# Side-chain requirements of a minibinder against the flavin reductase RutF

The target is RutF, an NADH-FMN oxidoreductase of the flavin reductase (DIM6/NTAB) family from *Streptomonospora nanhaiensis*.

Target sequence: MPAEVVDSVRMRLIMGRFANGVAVVTSVDRSGRPQGFTSNAIASVSVEPPLLLVCVGRQARTLGAITASKAFAVNLLAAGGEELSRRFAGTGEDKFRGVRHRPSDRASGAPVLYADSVATVECVAVDFLDVADHVLVIGAPQAGAVYDRPALVYLQREYGSWRPGPPRAPRP

Starting minibinder sequence: MRRRVTREELEEVKALRRAMRALPPGSPERERLKRQLYAIQIATLFQLAKNGASVEDLRESAEALRRA

The two are predicted to dock like this:
Amino acid sequence: MPAEVVDSVRMRLIMGRFANGVAVVTSVDRSGRPQGFTSNAIASVSVEPPLLLVCVGRQARTLGAITASKAFAVNLLAAGGEELSRRFAGTGEDKFRGVRHRPSDRASGAPVLYADSVATVECVAVDFLDVADHVLVIGAPQAGAVYDRPALVYLQREYGSWRPGPPRAPRP
Amino acid sequence: MRRRVTREELEEVKALRRAMRALPPGSPERERLKRQLYAIQIATLFQLAKNGASVEDLRESAEALRRA
């Protein structure tokens, strides 16, 4: 069957079928105030050396914090983090009110959301690549943790959760 | 799999930028094309990263996209 033409409306419908994890990218500004924003624009760049990237809007306060401290953390949210996700996606001033976090020892005090994450990675920012209205920040992981929790998932503009099943034997 | 932006991708970005700039400043259609132009540039770099592009490959491709 021939493929249909993909316009912008159809592309949005297609991409809405791609389930994503949800992250909060965190840093600390020059005055020591925590900053953060919700993202699903995270990718591995290299395994050796280990490098990842995060995509940050040029006007985001968190970019200013990352630029000043040269550090950030990526906090992959656990199930139940819908409100946290919405809060960090907004523009409010008290994003961290009531949020359990610790300053990173290895990433210049970047907030680590240990209570709300399935995994955290604490990074030094090693490069900044301008693209359109965003900056791709390349990070070198310094420390990380994983937690046995179900993941927060975003699919078709809805939040859900997923927990992997037990490991299965490889198929022949 | 490609680890740098291709000439075809650069020509697509150039054409989209030209089409956007041909529209009146502030028009809804120009803003829509601008958002598409930004999205394709960012998506291209993410795909290159997923393909195993080095940081240098990503830097060179980002510069080429900006200049296209």

All structures and binding effects described here are predicted by computation, and none has been measured.

## Contacts along the target's Asp127 to Leu136 segment

Round 1 puts glutamine in place of Arg59, a residue on binder helix 3 that forms a salt bridge with target Asp127 and rests against target Leu129. The variant ranks far lower than the starting design, which remains the parent, the design on which further mutations are made. No reliable binding pose is predicted. Glutamine is shorter and uncharged, so loss of the ion pair is the likely cause.

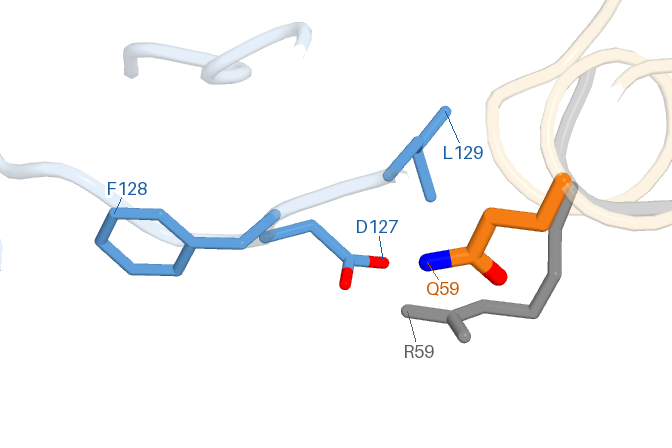
Glutamine (orange) in place of Arg59 (gray), overlaid on the parent's pose, with target Asp127, Phe128 and Leu129 in blue. These views use one predicted model apiece and draw its polar contacts as dashes; some don't hold up in repeat predictions, and the text doesn't count them.

Round 2 tests valine in place of Leu45, which lies on binder helix 2 against target Val131 and Leu136. This design ranks far higher and becomes the parent. Valine keeps both partners, while binder Leu58 loses its packing against the target's own Val45. A shorter hydrophobic side chain may let helix 2 settle more comfortably, although the contacts alone do not explain so large a gain.

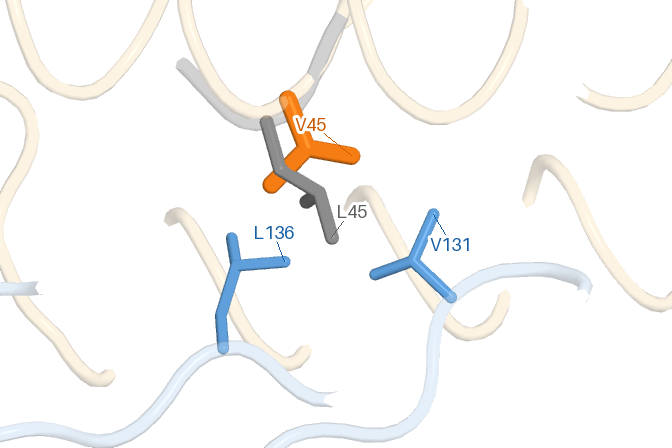
Valine in place of Leu45, beside target Val131 and Leu136.

Round 3 combines tryptophan in place of Glu8, tryptophan in place of Gln41, methionine in place of Ile42 and histidine in place of Ala62. In the parent, Glu8 on helix 1 has no stable target contact. On helix 2, Gln41 meets target Ala132, and Ile42 meets target Ala132 and His134. Ala62 on helix 3 grazes target Asp130 and Val131. The combination ranks far lower, and its position on the target is uncertain. Added bulk at binder positions 41 and 62 could crowd the interface, but no single mutation can be blamed.

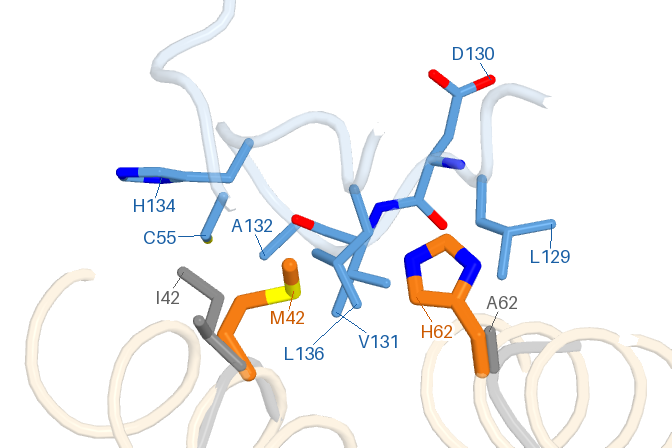
Methionine in place of Ile42 and histidine in place of Ala62, overlaid on the parent's pose near target Asp130, Val131, Ala132 and His134.

Round 4 makes one change, tryptophan in place of Ala62, where the binder's methyl group just reaches target Asp130 and Val131. The result ranks far lower and yields no dependable complex. Alanine's light contact may mark a narrow gap, with too little room for an indole ring.

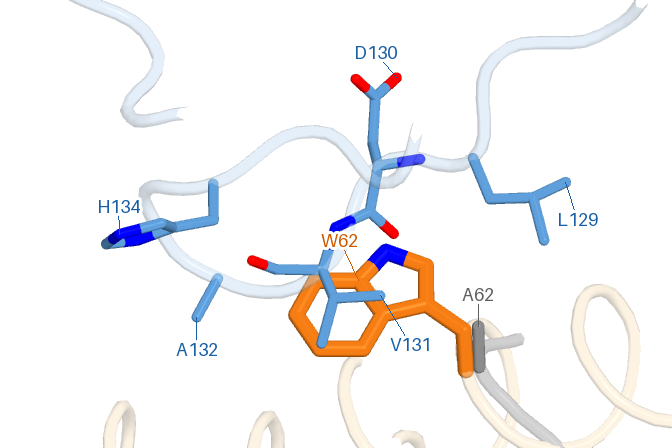
Tryptophan in place of Ala62, overlaid on the parent's pose near target Leu129, Asp130 and Val131.

Round 5 pairs lysine in place of Arg17, a helix 1 residue without a lasting target partner, with valine in place of binder Ile42, which touches target Ala132 and His134. The pair ranks higher, and both mutations are carried forward. Lys17 gains no partner, whereas Val42 keeps target His134 and exchanges Ala132 for Val131. A better fit of the smaller side chain is the more plausible explanation, though this round does not separate the two changes.

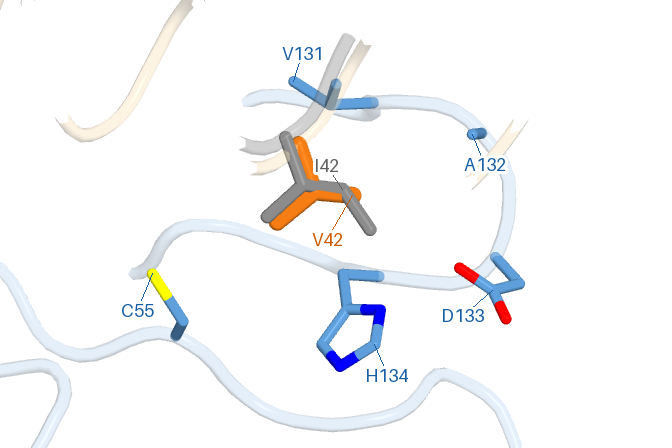
Valine in place of binder Ile42, with target Val131, Ala132 and His134.

## Helix 3 and the target's strands

Round 6 introduces glutamine in place of Arg59 and glycine in place of Ala62. The arginine pairs with target Asp127 and lies on Leu129, while the alanine skims target Asp130 and Val131. Ranking far lower than the parent, the variant cannot be placed with confidence. The glutamine was enough to produce such a drop in round 1, so any further cost of glycine, which tends to destabilize helices, cannot be distinguished.

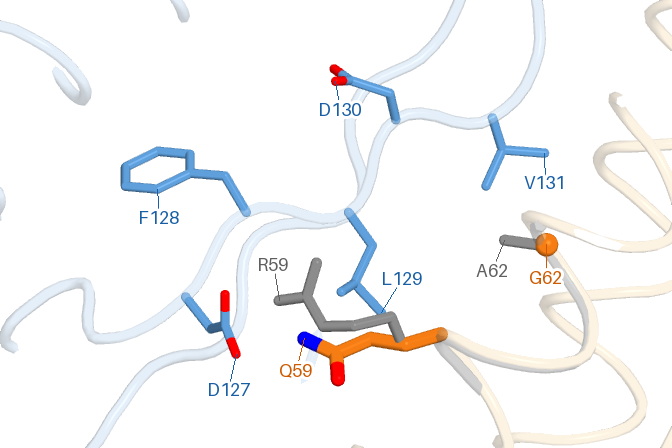
Glutamine in place of Arg59 and glycine in place of Ala62, overlaid on the parent's pose beside target Asp127 to Val131.

In round 7 the binder carries isoleucine in place of Val55, which contacts target Ile138, and tryptophan in place of Leu58, which only brushes target Leu53 and Leu129. This design ranks far lower, with no well-defined pose. Both mutations keep hydrophobic character while adding volume, which suggests that one or both overfill the space between helix 3 and the target's strands.

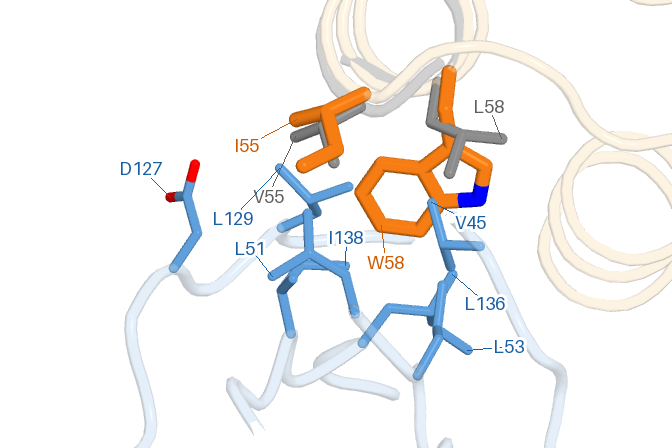
Isoleucine in place of Val55 and tryptophan in place of Leu58, overlaid on the parent's pose near target Leu53, Leu129 and Ile138.

Round 8 sets glutamate in place of Arg59, the binder's partner for target Asp127 and Leu129. The charge reversal ranks far lower, and the prediction settles on no trustworthy arrangement. Glutamate would bring a negative charge up to the target's aspartate. Because neutral glutamine also fares badly, the missing salt bridge is a simpler common explanation than repulsion.

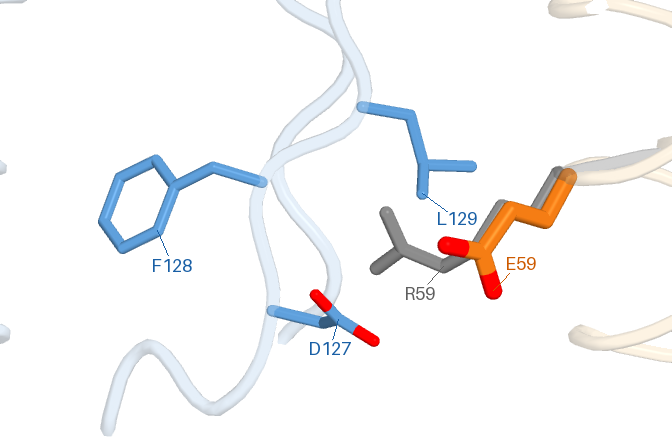
Glutamate in place of Arg59, overlaid on the parent's pose with target Asp127, Phe128 and Leu129.

Round 9 examines glutamate in place of Asp57, a helix 3 residue with no persistent target contact. The variant ranks about level with the parent and is not adopted. Glu57 likewise finds no partner, and lengthening an acid at this position presumably leaves the interface undisturbed.

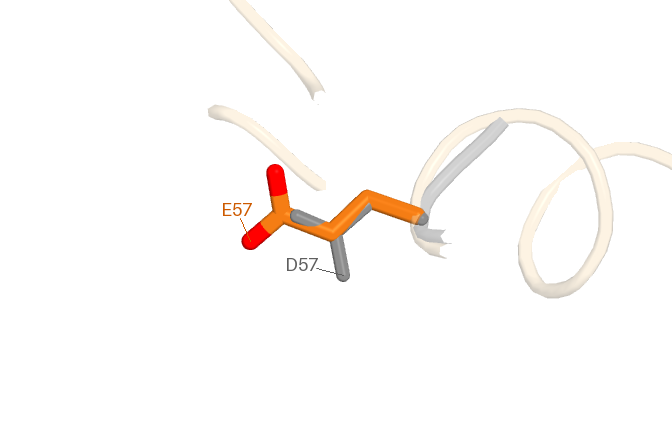
Glutamate in place of Asp57, with no target residue near enough to draw.

Round 10 uses lysine in place of Arg66, which sits near the end of helix 3 and does not steadily engage the target. The ranking is essentially unchanged, so the parent keeps its arginine. Lysine makes no stable contact either, and the two basic residues appear interchangeable here.

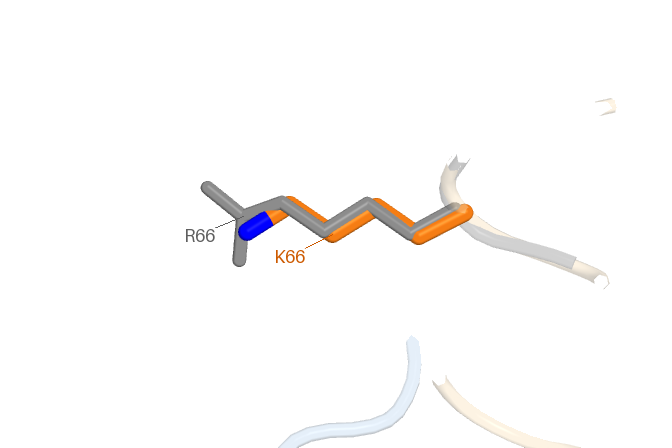
Lysine in place of Arg66, with no target residue close enough to show.

## Helix 2, the target loop and the hydrophobic patch

Round 11 puts lysine in place of Tyr38, the helix 2 residue lying against Ala132 and Asp133 in a target loop. The mutant ranks lower and is set aside. Lysine touches the same two residues but forms no salt bridge with the aspartate. A long, flexible side chain may cover this loop less well, and a nearby opposite charge evidently does not guarantee an ion pair.

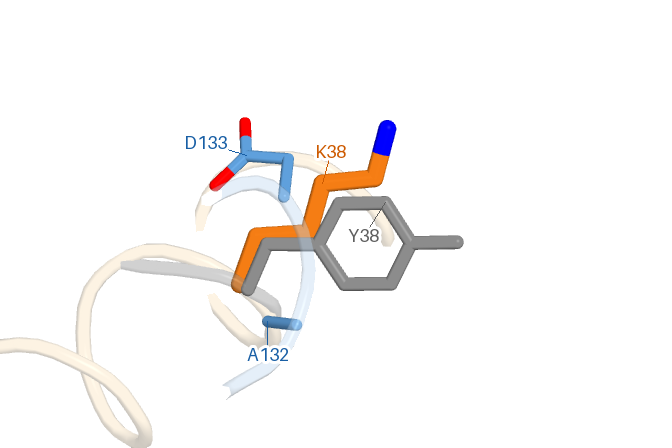
Lysine in place of Tyr38, next to target Ala132 and Asp133.

Round 12 brings together alanine in place of Val42, isoleucine in place of Phe46, glycine in place of Ala49 and methionine in place of Arg59. Binder Phe46 covers a hydrophobic patch made of target Ala41, Ile42, Ala43, Leu53 and Cys55. A turn further along helix 2, Ala49 lightly contacts target Ala43, Ser44 and Leu53. Binder Val42 meets target Val131 and His134, and binder Arg59 meets target Asp127 and Leu129. The variant ranks far lower and lacks a credible pose. Losing the salt bridge could account for this alone, although the smaller helix 2 side chains may also leave gaps.

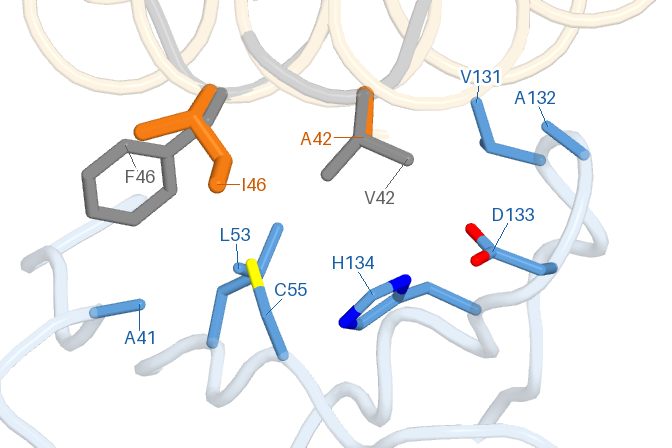
Isoleucine in place of Phe46 and alanine in place of Val42, overlaid on the parent's pose near target Leu53, Cys55, Val131 and His134.

Round 13 has arginine in place of Tyr38, tryptophan in place of Ala49, threonine in place of Lys50 and phenylalanine in place of Leu58. The tyrosine rests on target Ala132 and Asp133. The other binder residues make only glancing contacts: Ala49 with target Ala43, Ser44 and Leu53, Lys50 with target Ala43, and Leu58 with target Leu53 and Leu129. Together the mutations rank far lower, leaving the binding mode unresolved. Two new aromatic rings near target Leu53 may be more than the surface accommodates, but the individual effects are unknown.

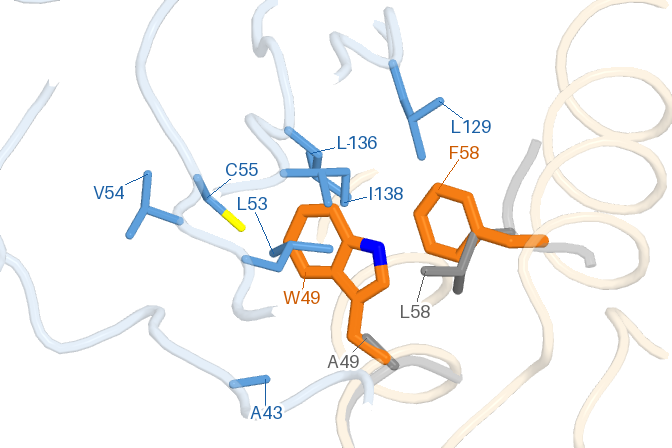
Tryptophan in place of Ala49 and phenylalanine in place of Leu58, overlaid on the parent's pose near target Ala43, Leu53 and Leu129.

Round 14 combines arginine in place of Lys14, aspartate in place of Tyr38, valine in place of Ile40 and methionine in place of Leu58. Neither Lys14 on helix 1 nor Ile40 on helix 2 has a regular target partner. Binder Tyr38 lies on target Ala132 and Asp133, and binder Leu58 grazes target Leu53 and Leu129. The design ranks higher, and all four mutations pass into the new parent.

Binder Met58 now packs against target Val45 and Leu53, while Arg14 and Val40 remain without steady contacts. Binder Asp38 keeps both loop contacts, despite bringing its negative charge close to target Asp133. Flexible, unbranched methionine may fill space that leucine leaves open and rigid rings fit poorly, but no variant isolates its contribution.

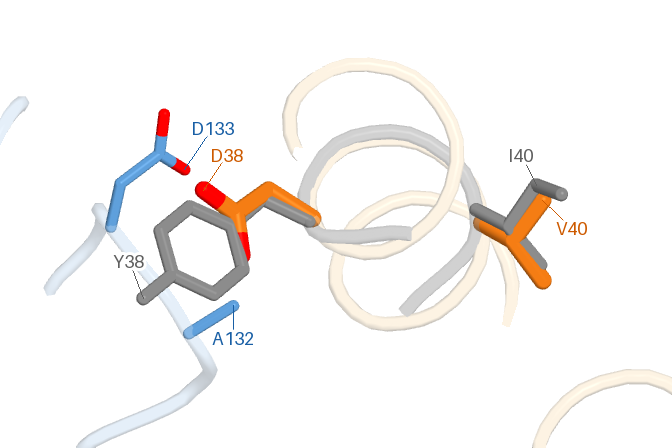
Aspartate in place of Tyr38 and valine in place of Ile40, with target Ala132 and Asp133.

Round 15 tries asparagine in place of Asp38, which touches target Ala132 and the similarly charged Asp133. The two designs rank about equally, and aspartate stays. Asparagine preserves both contacts while removing the like-charge pairing, so that repulsion seems to cost little, perhaps because water screens it.

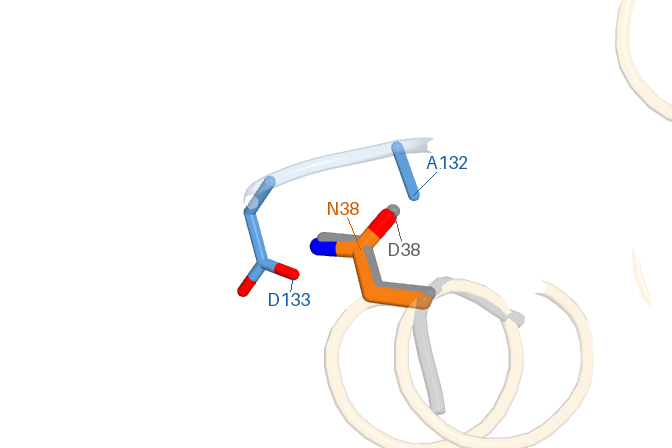
Asparagine in place of Asp38, beside target Ala132 and Asp133.

Round 16 introduces lysine in place of Phe46, glycine in place of Ala49, isoleucine in place of Ala53 and serine in place of Ala62. The phenylalanine covers target Ala41, Ile42, Ala43, Leu53 and Cys55. The binder's alanines make marginal contacts: Ala49 with target Ser44, Val45 and Leu53, Ala53 (in the loop after helix 2) with target Val45, and Ala62 with target Asp130 and Val131. This set ranks far lower, and no convincing complex emerges. Burying a charge in the hydrophobic patch is a likely cause, though the other mutations may contribute.

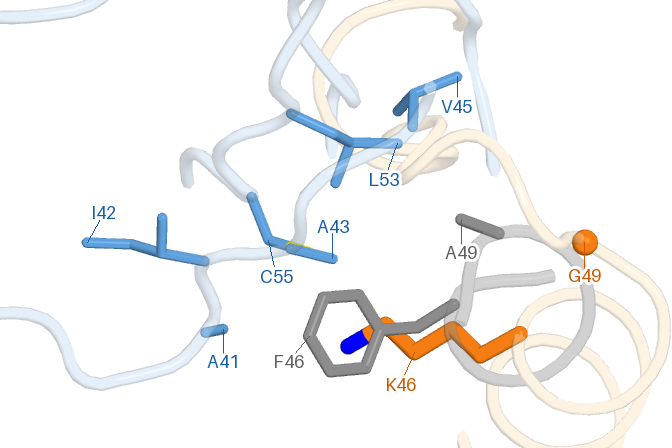
Lysine in place of Phe46 and glycine in place of Ala49, overlaid on the parent's pose near target Ala41, Ile42, Ala43, Leu53 and Cys55.

Round 17 puts isoleucine in place of Val42, the binder residue seated against target Val131 and His134. The reversion ranks lower, so valine is retained. Isoleucine keeps both partners and adds target Ala132, yet the wider contact brings no predicted benefit. This single mutation supports the reading of round 5, that the site probably fits valine better than a side chain one carbon larger.

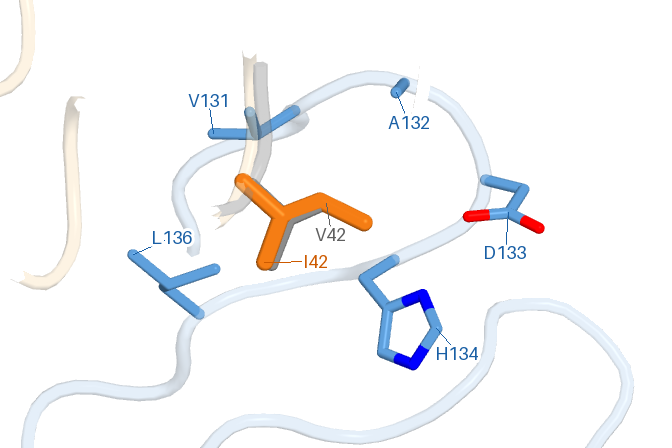
Isoleucine in place of Val42, with target Val131, Ala132 and His134.

## The interface as a whole

The best design is the parent established in round 14, which ranks far higher than the start and has a confidently predicted interface. It carries Val45 from round 2, Lys17 and Val42 from round 5, and Arg14, Asp38, Val40 and Met58 from round 14.

Final minibinder sequence: MRRRVTREELEEVRALKRAMRALPPGSPERERLKRQLDAVQVATVFQLAKNGASVEDMRESAEALRRA

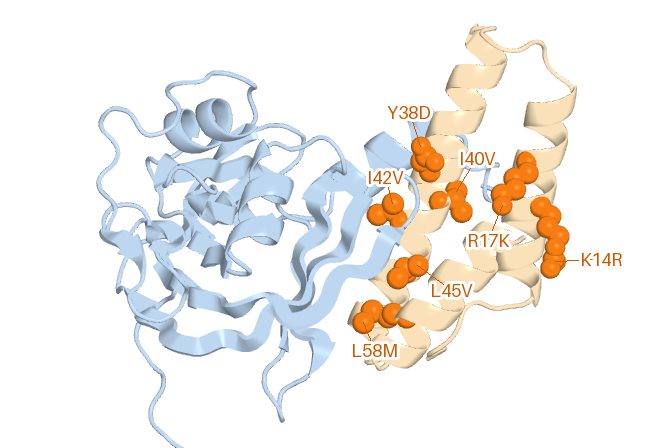
The final complex, with the target in pale blue, the binder in pale orange and side chains that differ from the start as orange spheres.

On binder helix 2, the predictions favor compact hydrophobic residues: valine at position 42 against target Val131 and His134, and valine at position 45 against target Val131 and Leu136. Each preference is supported by a single mutation. Binder Phe46 covers the patch around target Leu53 and Cys55 and appears worth keeping, although it is only ever replaced alongside other residues. At the target loop, binder Gln41 rests on Ala132, and position 38 accepts aspartate or asparagine about equally, whereas lysine ranks below tyrosine.

On helix 3, the predictions favor arginine at position 59 for its salt bridge with target Asp127, since every variant lacking it ranks far lower. Binder Val55 against target Ile138 and binder Met58 against target Val45 and Leu53 complete the hydrophobic surface, and alanine appears to suit position 62. The clearest changes to avoid are a neutral or acidic residue at binder position 59 and a large ring at 62. On the weaker evidence of combined mutations, the predictions also disfavor aromatic bulk at 49 or 58 and a charge at 46.